# Fitting a nanobody to ribosomal protein L18

A binder at this site on 50S ribosomal protein L18, from Pentapetalae, faces a mixed chemical problem. Helices, strands and a loop place nonpolar side chains beside glutamates, an arginine and a histidine. The nanobody must cover the greasy surface while finding partners for the polar groups it takes out of water. All structures and binding outcomes here come from prediction rather than measurement.

Target sequence: MMKSKYVLRVFLSAKHMTANVVEWNERRVVAEASTVEHAISNAFEWGRSCNEKAAESIGEVLAMRLKTEEPGARSGVHIDVENEIKKKGVECKEGIWAVINALRNRGVKVITDEDHNKGS

Starting nanobody: QVQLQESGGGLVQPGGSLRLSCAASGFTIIIYSMSWVRQAPGEGREWVSYIEAFEGDTYYADSVKGRFTIARDNVKNTLYLLMDSLKSDDTAVYYCARKQLATGRYDDLSGYRVWGQGTQVTVSS

This is the structural model for those sequences.
């Protein structure tokens, strides 16, 4: 049996931020949250593309849905932060980390490329 | 286990009313957007109504607007479709469905991954 690998992805458009968790082998979106949802956008006004409060809400909603959809994914969700910043632009760094930190605050283990830098 | 179970269908005369229920188990319905979808005999599935996660904004297909009402009871973890002024064209199997994709249109059925077994509504004189 193949072991599942879960990847956090963050997407930015001119008006919206979306994050999802994908099961890598089947490319199946396990859970998703986005500023297109009124509860996320209304709570924090209209979305600026790097709005940290909106990103925090995305992470909180994503964690709730992940717990429902794939509880096992909570023990390891991977993201290559450096690569995401390269693709999205450095101005979105704070938003990406806000999603990650909101997931971590809700008990999701998020494994980043920067975790390799600890040396210990 | 995530499950949806519809009930409340039946035979009703034109102009009559029905209330469909969709009991959800294995998840809390307020955290997901949900729809009612129907399938008439020999037809494809047709989106009917949608309620958005959390704040509960509602949307309806033009064919049912003003006659049907989607609602949810978060305590009972149950979605409802209140159907009034029923017509023969409303005859179908009615499914409740939970939206997986946050970004797709509410009437794009490919965004729904959890479906009930359906309940039959028949409007006949």
């Amino acid at each position: 049996m193949m072991k599942s690998k879960y990847v956090l992805r963050v997407f930015l458009s001119a008006k919206h931020m979306t994050a999802n968790v994908v099961e890598w082998n089947e490319r199946r979106v396990v859970a998703e949250a986005s500023t297109v949802e009124h509860a996320i956008s209304n709570a924090f006004e209209w979305g600026r593309s790097c709005n940290e409060k909106a990103a925090e809400s995305i992470g909180e909603v994503l964690a709730m849905r992940l717990k429902t959809e794939e509880p096992g994914a909570r023990s390891g969700v991977h993201i290559d932060v450096e690569n995401e910043i390269k693709k999205k632009g450095v101005e979105c760094k704070e938003g990406i980390w806000a999603v990650i930190n909101a997931l971590r605050n809700r008990g999701v283990k998020v494994i980043t490329d920067e975790d390799h830098n600890k040396g210990s | 286990q995530v499950q949806l179970q519809e009930s409340g269908g039946g035979l009703v005369q034109p102009g009559g009313s029905l209330r469909l229920s969709c009991a959800a188990s294995g998840f809390t319905i307020i955290i997901y957007s949900m729809s009612w979808v129907r399938q008439a005999p020999g037809e494809g599935r047709e989106w009917v109504s949608y309620i958005e996660a959390f704040e509960g904004d509602t949307y309806y297909a033009d064919s049912v607007k003003g006659r049907f009402t989607i609602a949810r009871d978060n305590v009972k973890n149950t979605l409802y479709l209140l159907m009034d002024s029923l017509k023969s064209d409303d005859t179908a199997v009615y499914y409740c469905a939970r939206k997986q994709l946050a970004t797709g249109r509410y009437d794009d059925l490919s965004g729904y991954r959890v479906w009930g077994q359906g309940t039959q509504v028949t409007v006949s004189s």

Residues are numbered sequentially along each chain, not by an antibody scheme. Each candidate is made from and compared with the baseline, the best design so far. Substitutions lie in the nanobody's binding loops, CDR1, CDR2 and CDR3.

## Arg113Leu

With Arg113Leu in CDR3, the candidate performs about as well as the baseline in silico and is not kept. The arginine only grazes target Arg28 and Val29, and leucine makes no lasting contact. Removing a positive charge near a target arginine could relieve repulsion, but this position seems too peripheral for that to matter.

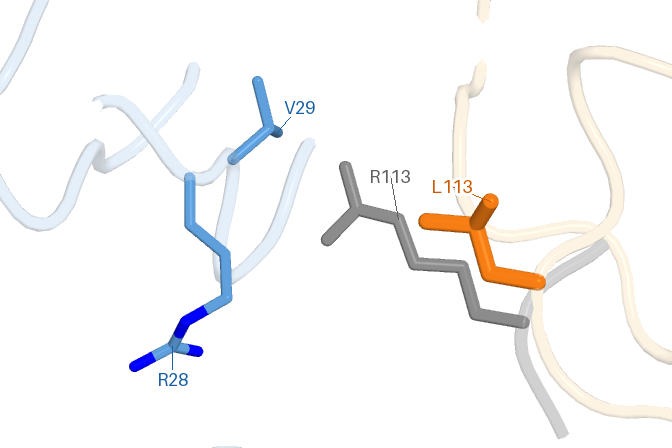
Arg113Leu is shown with target Arg28 and Val29, the old side chain in gray, the new one in orange and the target residues in blue. Here and below, any dashes link polar atoms that lie close in one sampled model; only those that persist from model to model count as bonds in the text.

## Arg113Ala

Arg113Ala also comes out level, leaving the baseline unchanged. Alanine gives up the faint contact with target Arg28 and Val29. Since charged, branched and very small side chains fare alike, position 113 probably contributes little to the interface.

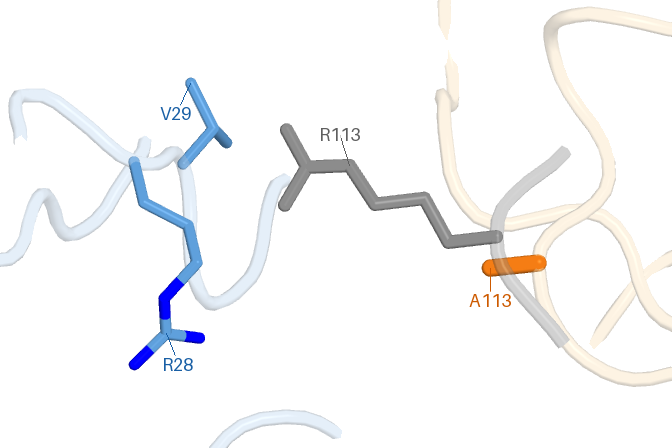
Arg113Ala is shown with target Arg28 and Val29.

## Phe54Ala

Phe54Ala, in CDR2, underperforms the baseline by a wide margin and is discarded. The phenyl ring rests against target Ala39, Val61 and Met64, a nonpolar patch formed by helical residues. With alanine, the nanobody cannot be placed reliably, so there are no new contacts to compare. A methyl group is presumably too small to cover the patch.

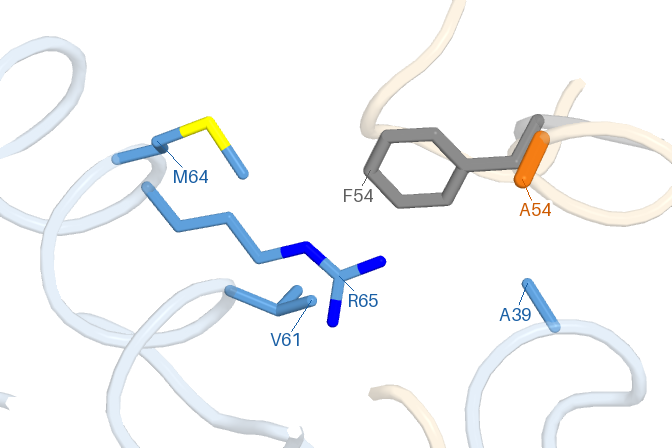
Phe54Ala is shown with target Ala39, Val61, Met64 and Arg65.

## Tyr32Asp

The CDR1 substitution Tyr32Asp severely underperforms in silico, so tyrosine stays. It lies against target Arg65 and Thr68 and hydrogen-bonds to Glu69 and the backbone of Arg65. The aspartate candidate yields no trustworthy binding geometry. It loses both ring and hydroxyl and may put a negative charge beside Glu69, effects this comparison cannot separate.

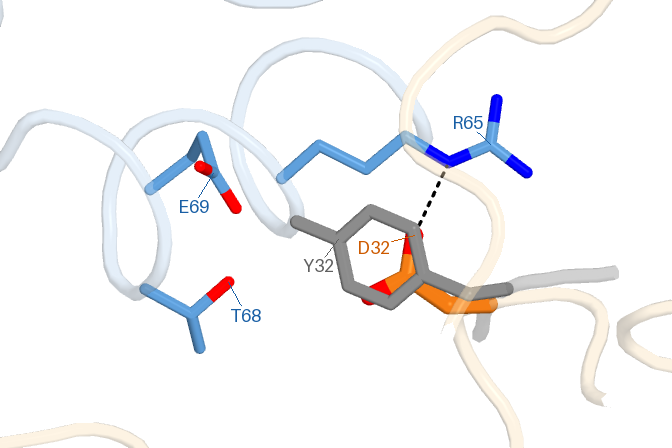
Tyr32Asp is shown with target Arg65, Thr68 and Glu69.

## Phe54Leu

Phe54Leu underperforms the baseline, though less severely than alanine, and is set aside. In place of the ring's packing on target Ala39, Val61 and Met64, the prediction offers only an uncertain arrangement. Leucine may preserve some nonpolar coverage, but its branched shape appears to be an incomplete substitute for a flat ring.

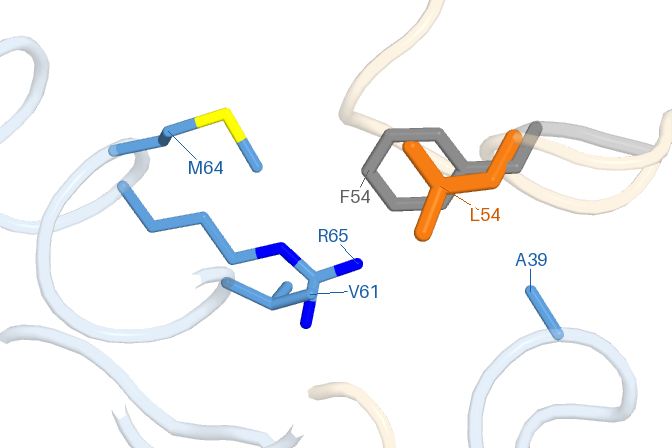
Phe54Leu is shown with target Ala39, Val61, Met64 and Arg65.

## Glu55Asp

Glu55Asp, in CDR2, outperforms the baseline in silico and is carried forward. Glutamate touches target Ala39 and hydrogen-bonds to Asn42. Aspartate instead sits against target His38 and Ala39 and hydrogen-bonds to the Ala39 backbone.

The charge is unchanged, but the side chain is shorter by a methylene group. Its reach may suit this part of the helix better, and it has less flexibility to lose on binding.

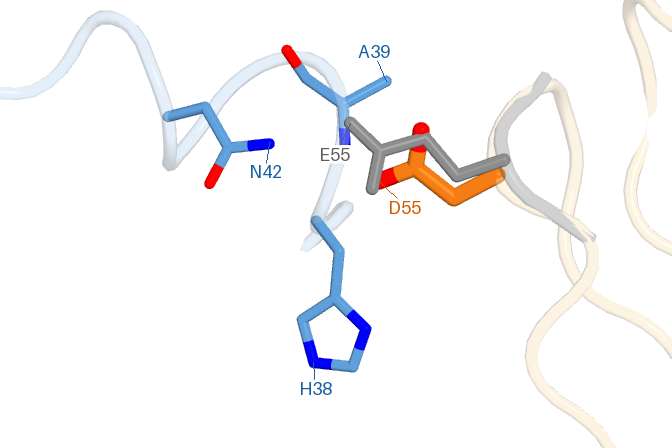
Glu55Asp is shown with target His38, Ala39 and Asn42.

## Leu101Tyr

Against the new baseline, Leu101Tyr in CDR3 underperforms, and leucine is retained. Both side chains lean on target Val29, so the contacts do not explain the difference. One possibility is that the larger, more polar tyrosine is harder to accommodate beside this strand.

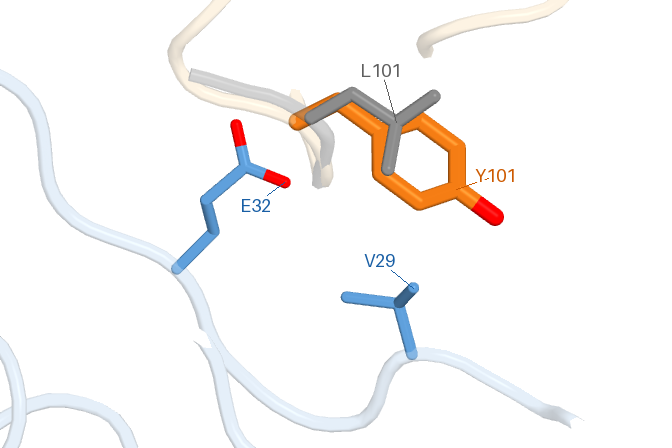
Leu101Tyr is shown with target Val29 and Glu32.

## Phe54Met

The Phe54Met candidate greatly underperforms in silico and is dropped. Phenylalanine covers target Ala39, Val61 and Met64, whereas methionine leaves the nanobody's placement unresolved. Methionine is nonpolar and similar in size to leucine, so those properties alone seem insufficient. Its flexible chain may be a poor stand-in for a rigid surface.

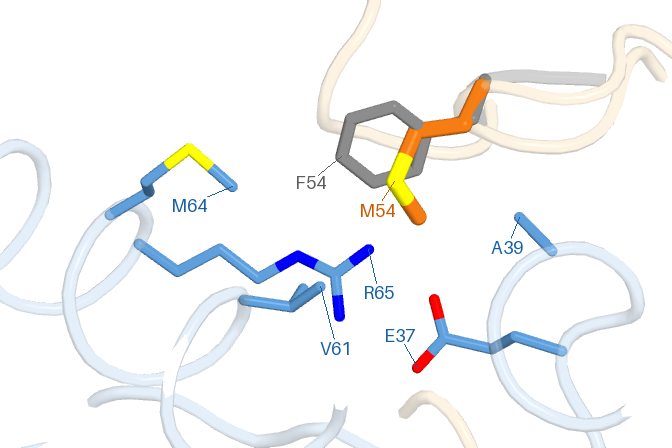
Phe54Met is shown with target Glu37, Ala39, Val61, Met64 and Arg65.

## Asp57Thr

With Asp57Thr in CDR2, the candidate outperforms the baseline, which now becomes Glu55Asp + Asp57Thr. Aspartate hydrogen-bonds to target His38, while threonine merely brushes it. Nanobody Asp55 also loses its packing and backbone hydrogen bond with target Ala39.

These losses do not account for an improvement. Removing a carboxylate may ease charge crowding in a loop that also carries Glu52 and Asp55, or reduce the cost of shedding water. A hydrogen bond does not always repay the partial burial of a charge.

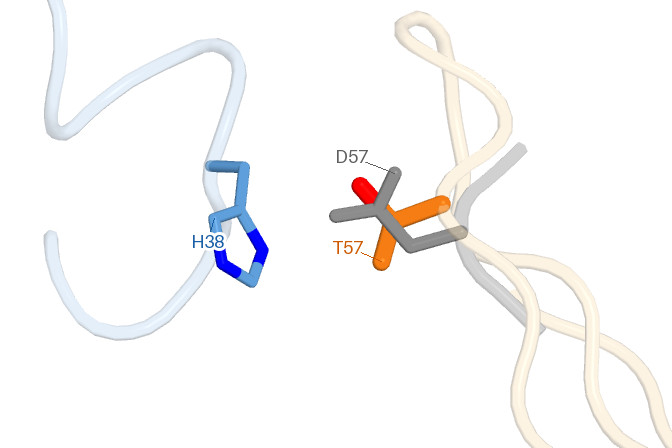
Asp57Thr is shown with target His38.

## Gln100Met

Gln100Met, in CDR3, roughly matches the baseline and is not adopted. Glutamine hydrogen-bonds to the backbone of target Val29 and Val30, whereas methionine lies against target Glu69. Either the new packing offsets the lost bonds, or neither interaction contributes much.

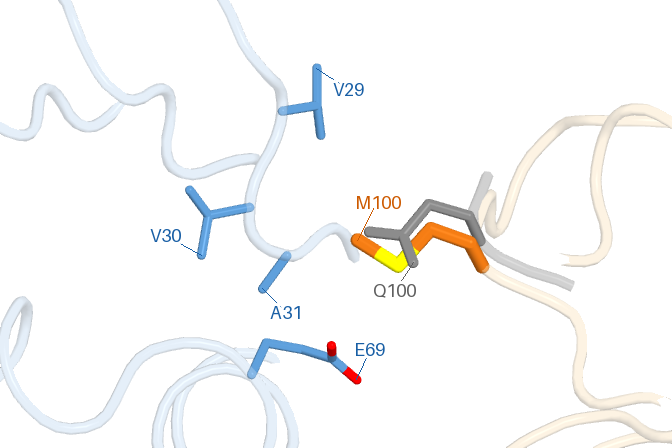
Gln100Met is shown with target Val29, Val30, Ala31 and Glu69.

## Ala102Pro

The CDR3 substitution Ala102Pro outperforms in silico and joins the baseline. Alanine makes a backbone hydrogen bond with target Glu32 and touches Glu32, Ala33 and Glu37. Proline keeps only the packing against Glu32 and Glu37.

Its neighbours adjust as well. Nanobody Leu101 gains contact with target Glu32, while nanobody Thr103 loses its backbone hydrogen bond to that residue and nanobody Gln100 loses its bond to the target's Val30 backbone. Because proline restricts backbone rotation, a plausible inference is that it holds the loop in a useful shape, outweighing the lost bonds.

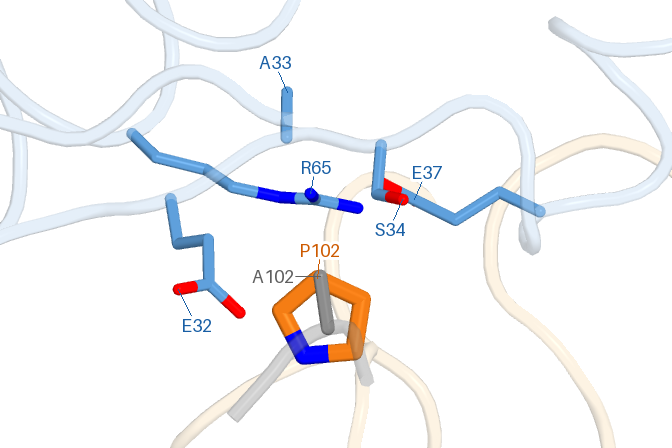
Ala102Pro is shown with target Glu32, Ala33, Ser34, Glu37 and Arg65.

## Phe54Val

Phe54Val heavily underperforms the updated baseline and is rejected. Valine still touches target Ala39 but no longer reaches Val61 or Met64. This supports the idea that position 54 needs to span the whole nonpolar patch.

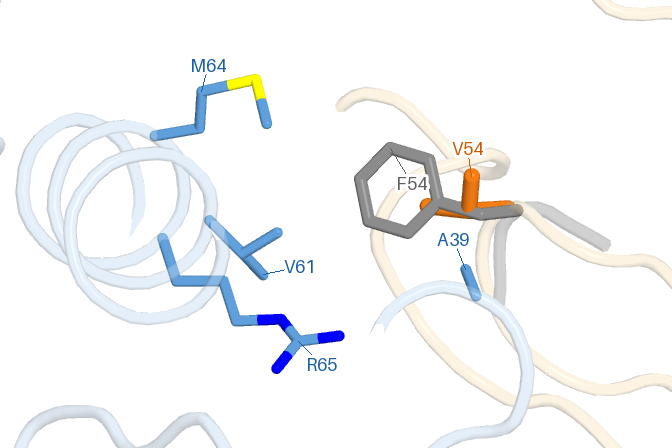
Phe54Val is shown with target Ala39, Val61, Met64 and Arg65.

## Tyr32Phe

In silico, Tyr32Phe is on a par with the baseline, which keeps its tyrosine. Phenylalanine preserves the packing against target Arg65, Thr68 and Glu69 but cannot hydrogen-bond to Glu69. The hydroxyl therefore appears dispensable, and the poor showing of Tyr32Asp more likely reflects the missing ring, the added charge or both.

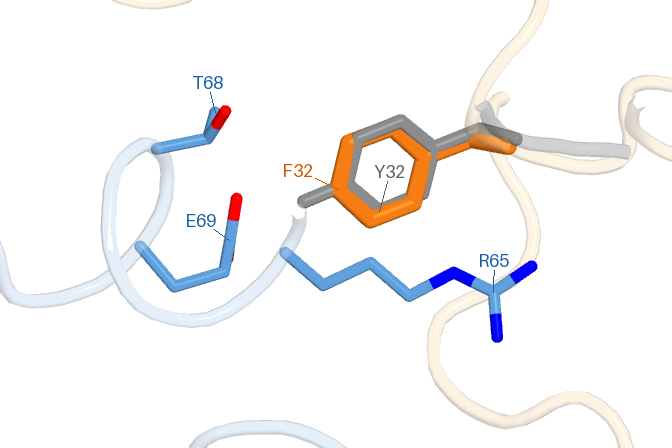
Tyr32Phe is shown with target Arg65, Thr68 and Glu69.

## Phe27Met

Phe27Met, in CDR1, makes no appreciable difference and is not carried forward. Either side chain has only glancing contact with target Thr68. The same exchange is very costly at position 54, suggesting that a ring's value depends on how closely it engages the target.

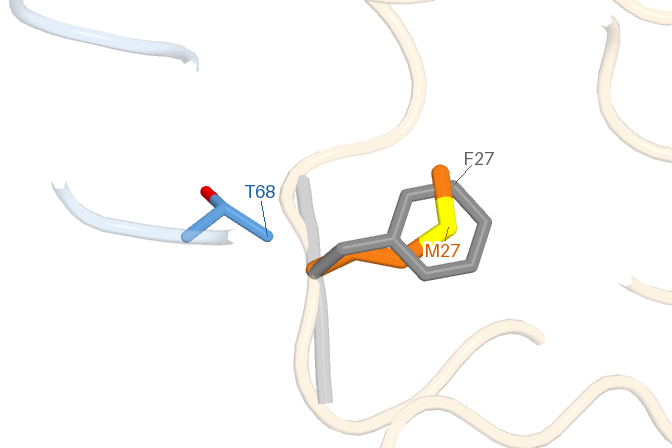
Phe27Met is shown with target Thr68.

## Glu52Gln

The candidate bearing Glu52Gln in CDR2 underperforms in silico, so glutamate remains. Glutamate presses against target His38 and hydrogen-bonds to both its side chain and its backbone. Glutamine keeps the hydrogen bonds but loses the packing. A carboxylate may also be a better partner than a neutral amide, particularly if the histidine is protonated.

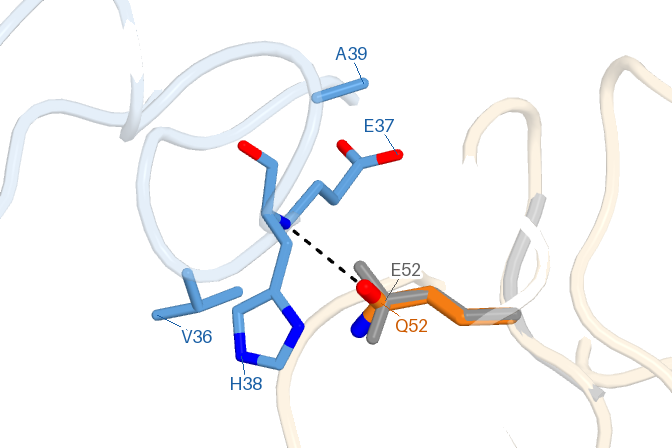
Glu52Gln is shown with target Val36, Glu37, His38 and Ala39.

## Glu55Asp + Asp57Thr + Ala102Pro

The best design overall carries Glu55Asp + Asp57Thr + Ala102Pro. It far outperforms the starting nanobody in silico, and its interface is predicted with confidence.

Final sequence: QVQLQESGGGLVQPGGSLRLSCAASGFTIIIYSMSWVRQAPGEGREWVSYIEAFDGTTYYADSVKGRFTIARDNVKNTLYLLMDSLKSDDTAVYYCARKQLPTGRYDDLSGYRVWGQGTQVTVSS

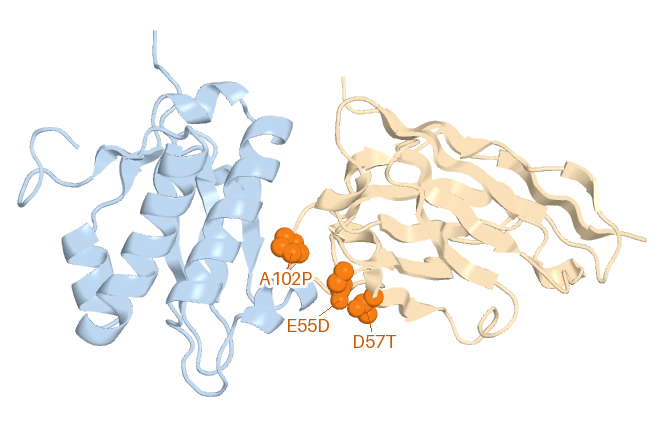
The whole final complex is shown with the target in pale blue, the nanobody in pale orange and the side chains that differ from the start as orange spheres.

## What this target wants from a binder

The predictions favor aromatic rings against the target's helices. Nanobody Phe54 spans target Ala39, Val61 and Met64, and none of the replacements tried matches it. At nanobody position 32, either tyrosine or phenylalanine serves against target Arg65, Thr68 and Glu69. Nearby, nanobody Ile31 contacts target Met64 and Arg65, and nanobody Arg98 forms a salt bridge with target Glu69, although neither is tested by substitution.

Around target His38, the preferred nanobody residues are glutamate at 52, the shorter aspartate at 55 and neutral threonine at 57. Along target Val29, Glu32 and Glu37, the predictions favor leucine at 101 and proline at 102, with nanobody Thr103 hydrogen-bonding to Glu32. Nanobody positions 27, 100 and 113 tolerate the substitutions tried but gain nothing from them.

For predicted binding, the changes to avoid are smaller or more flexible side chains at 54, aspartate at 32, glutamine at 52 and tyrosine at 101. Several hydrogen bonds can be given up without an overall penalty, whereas every favored design keeps its rings at 32 and 54.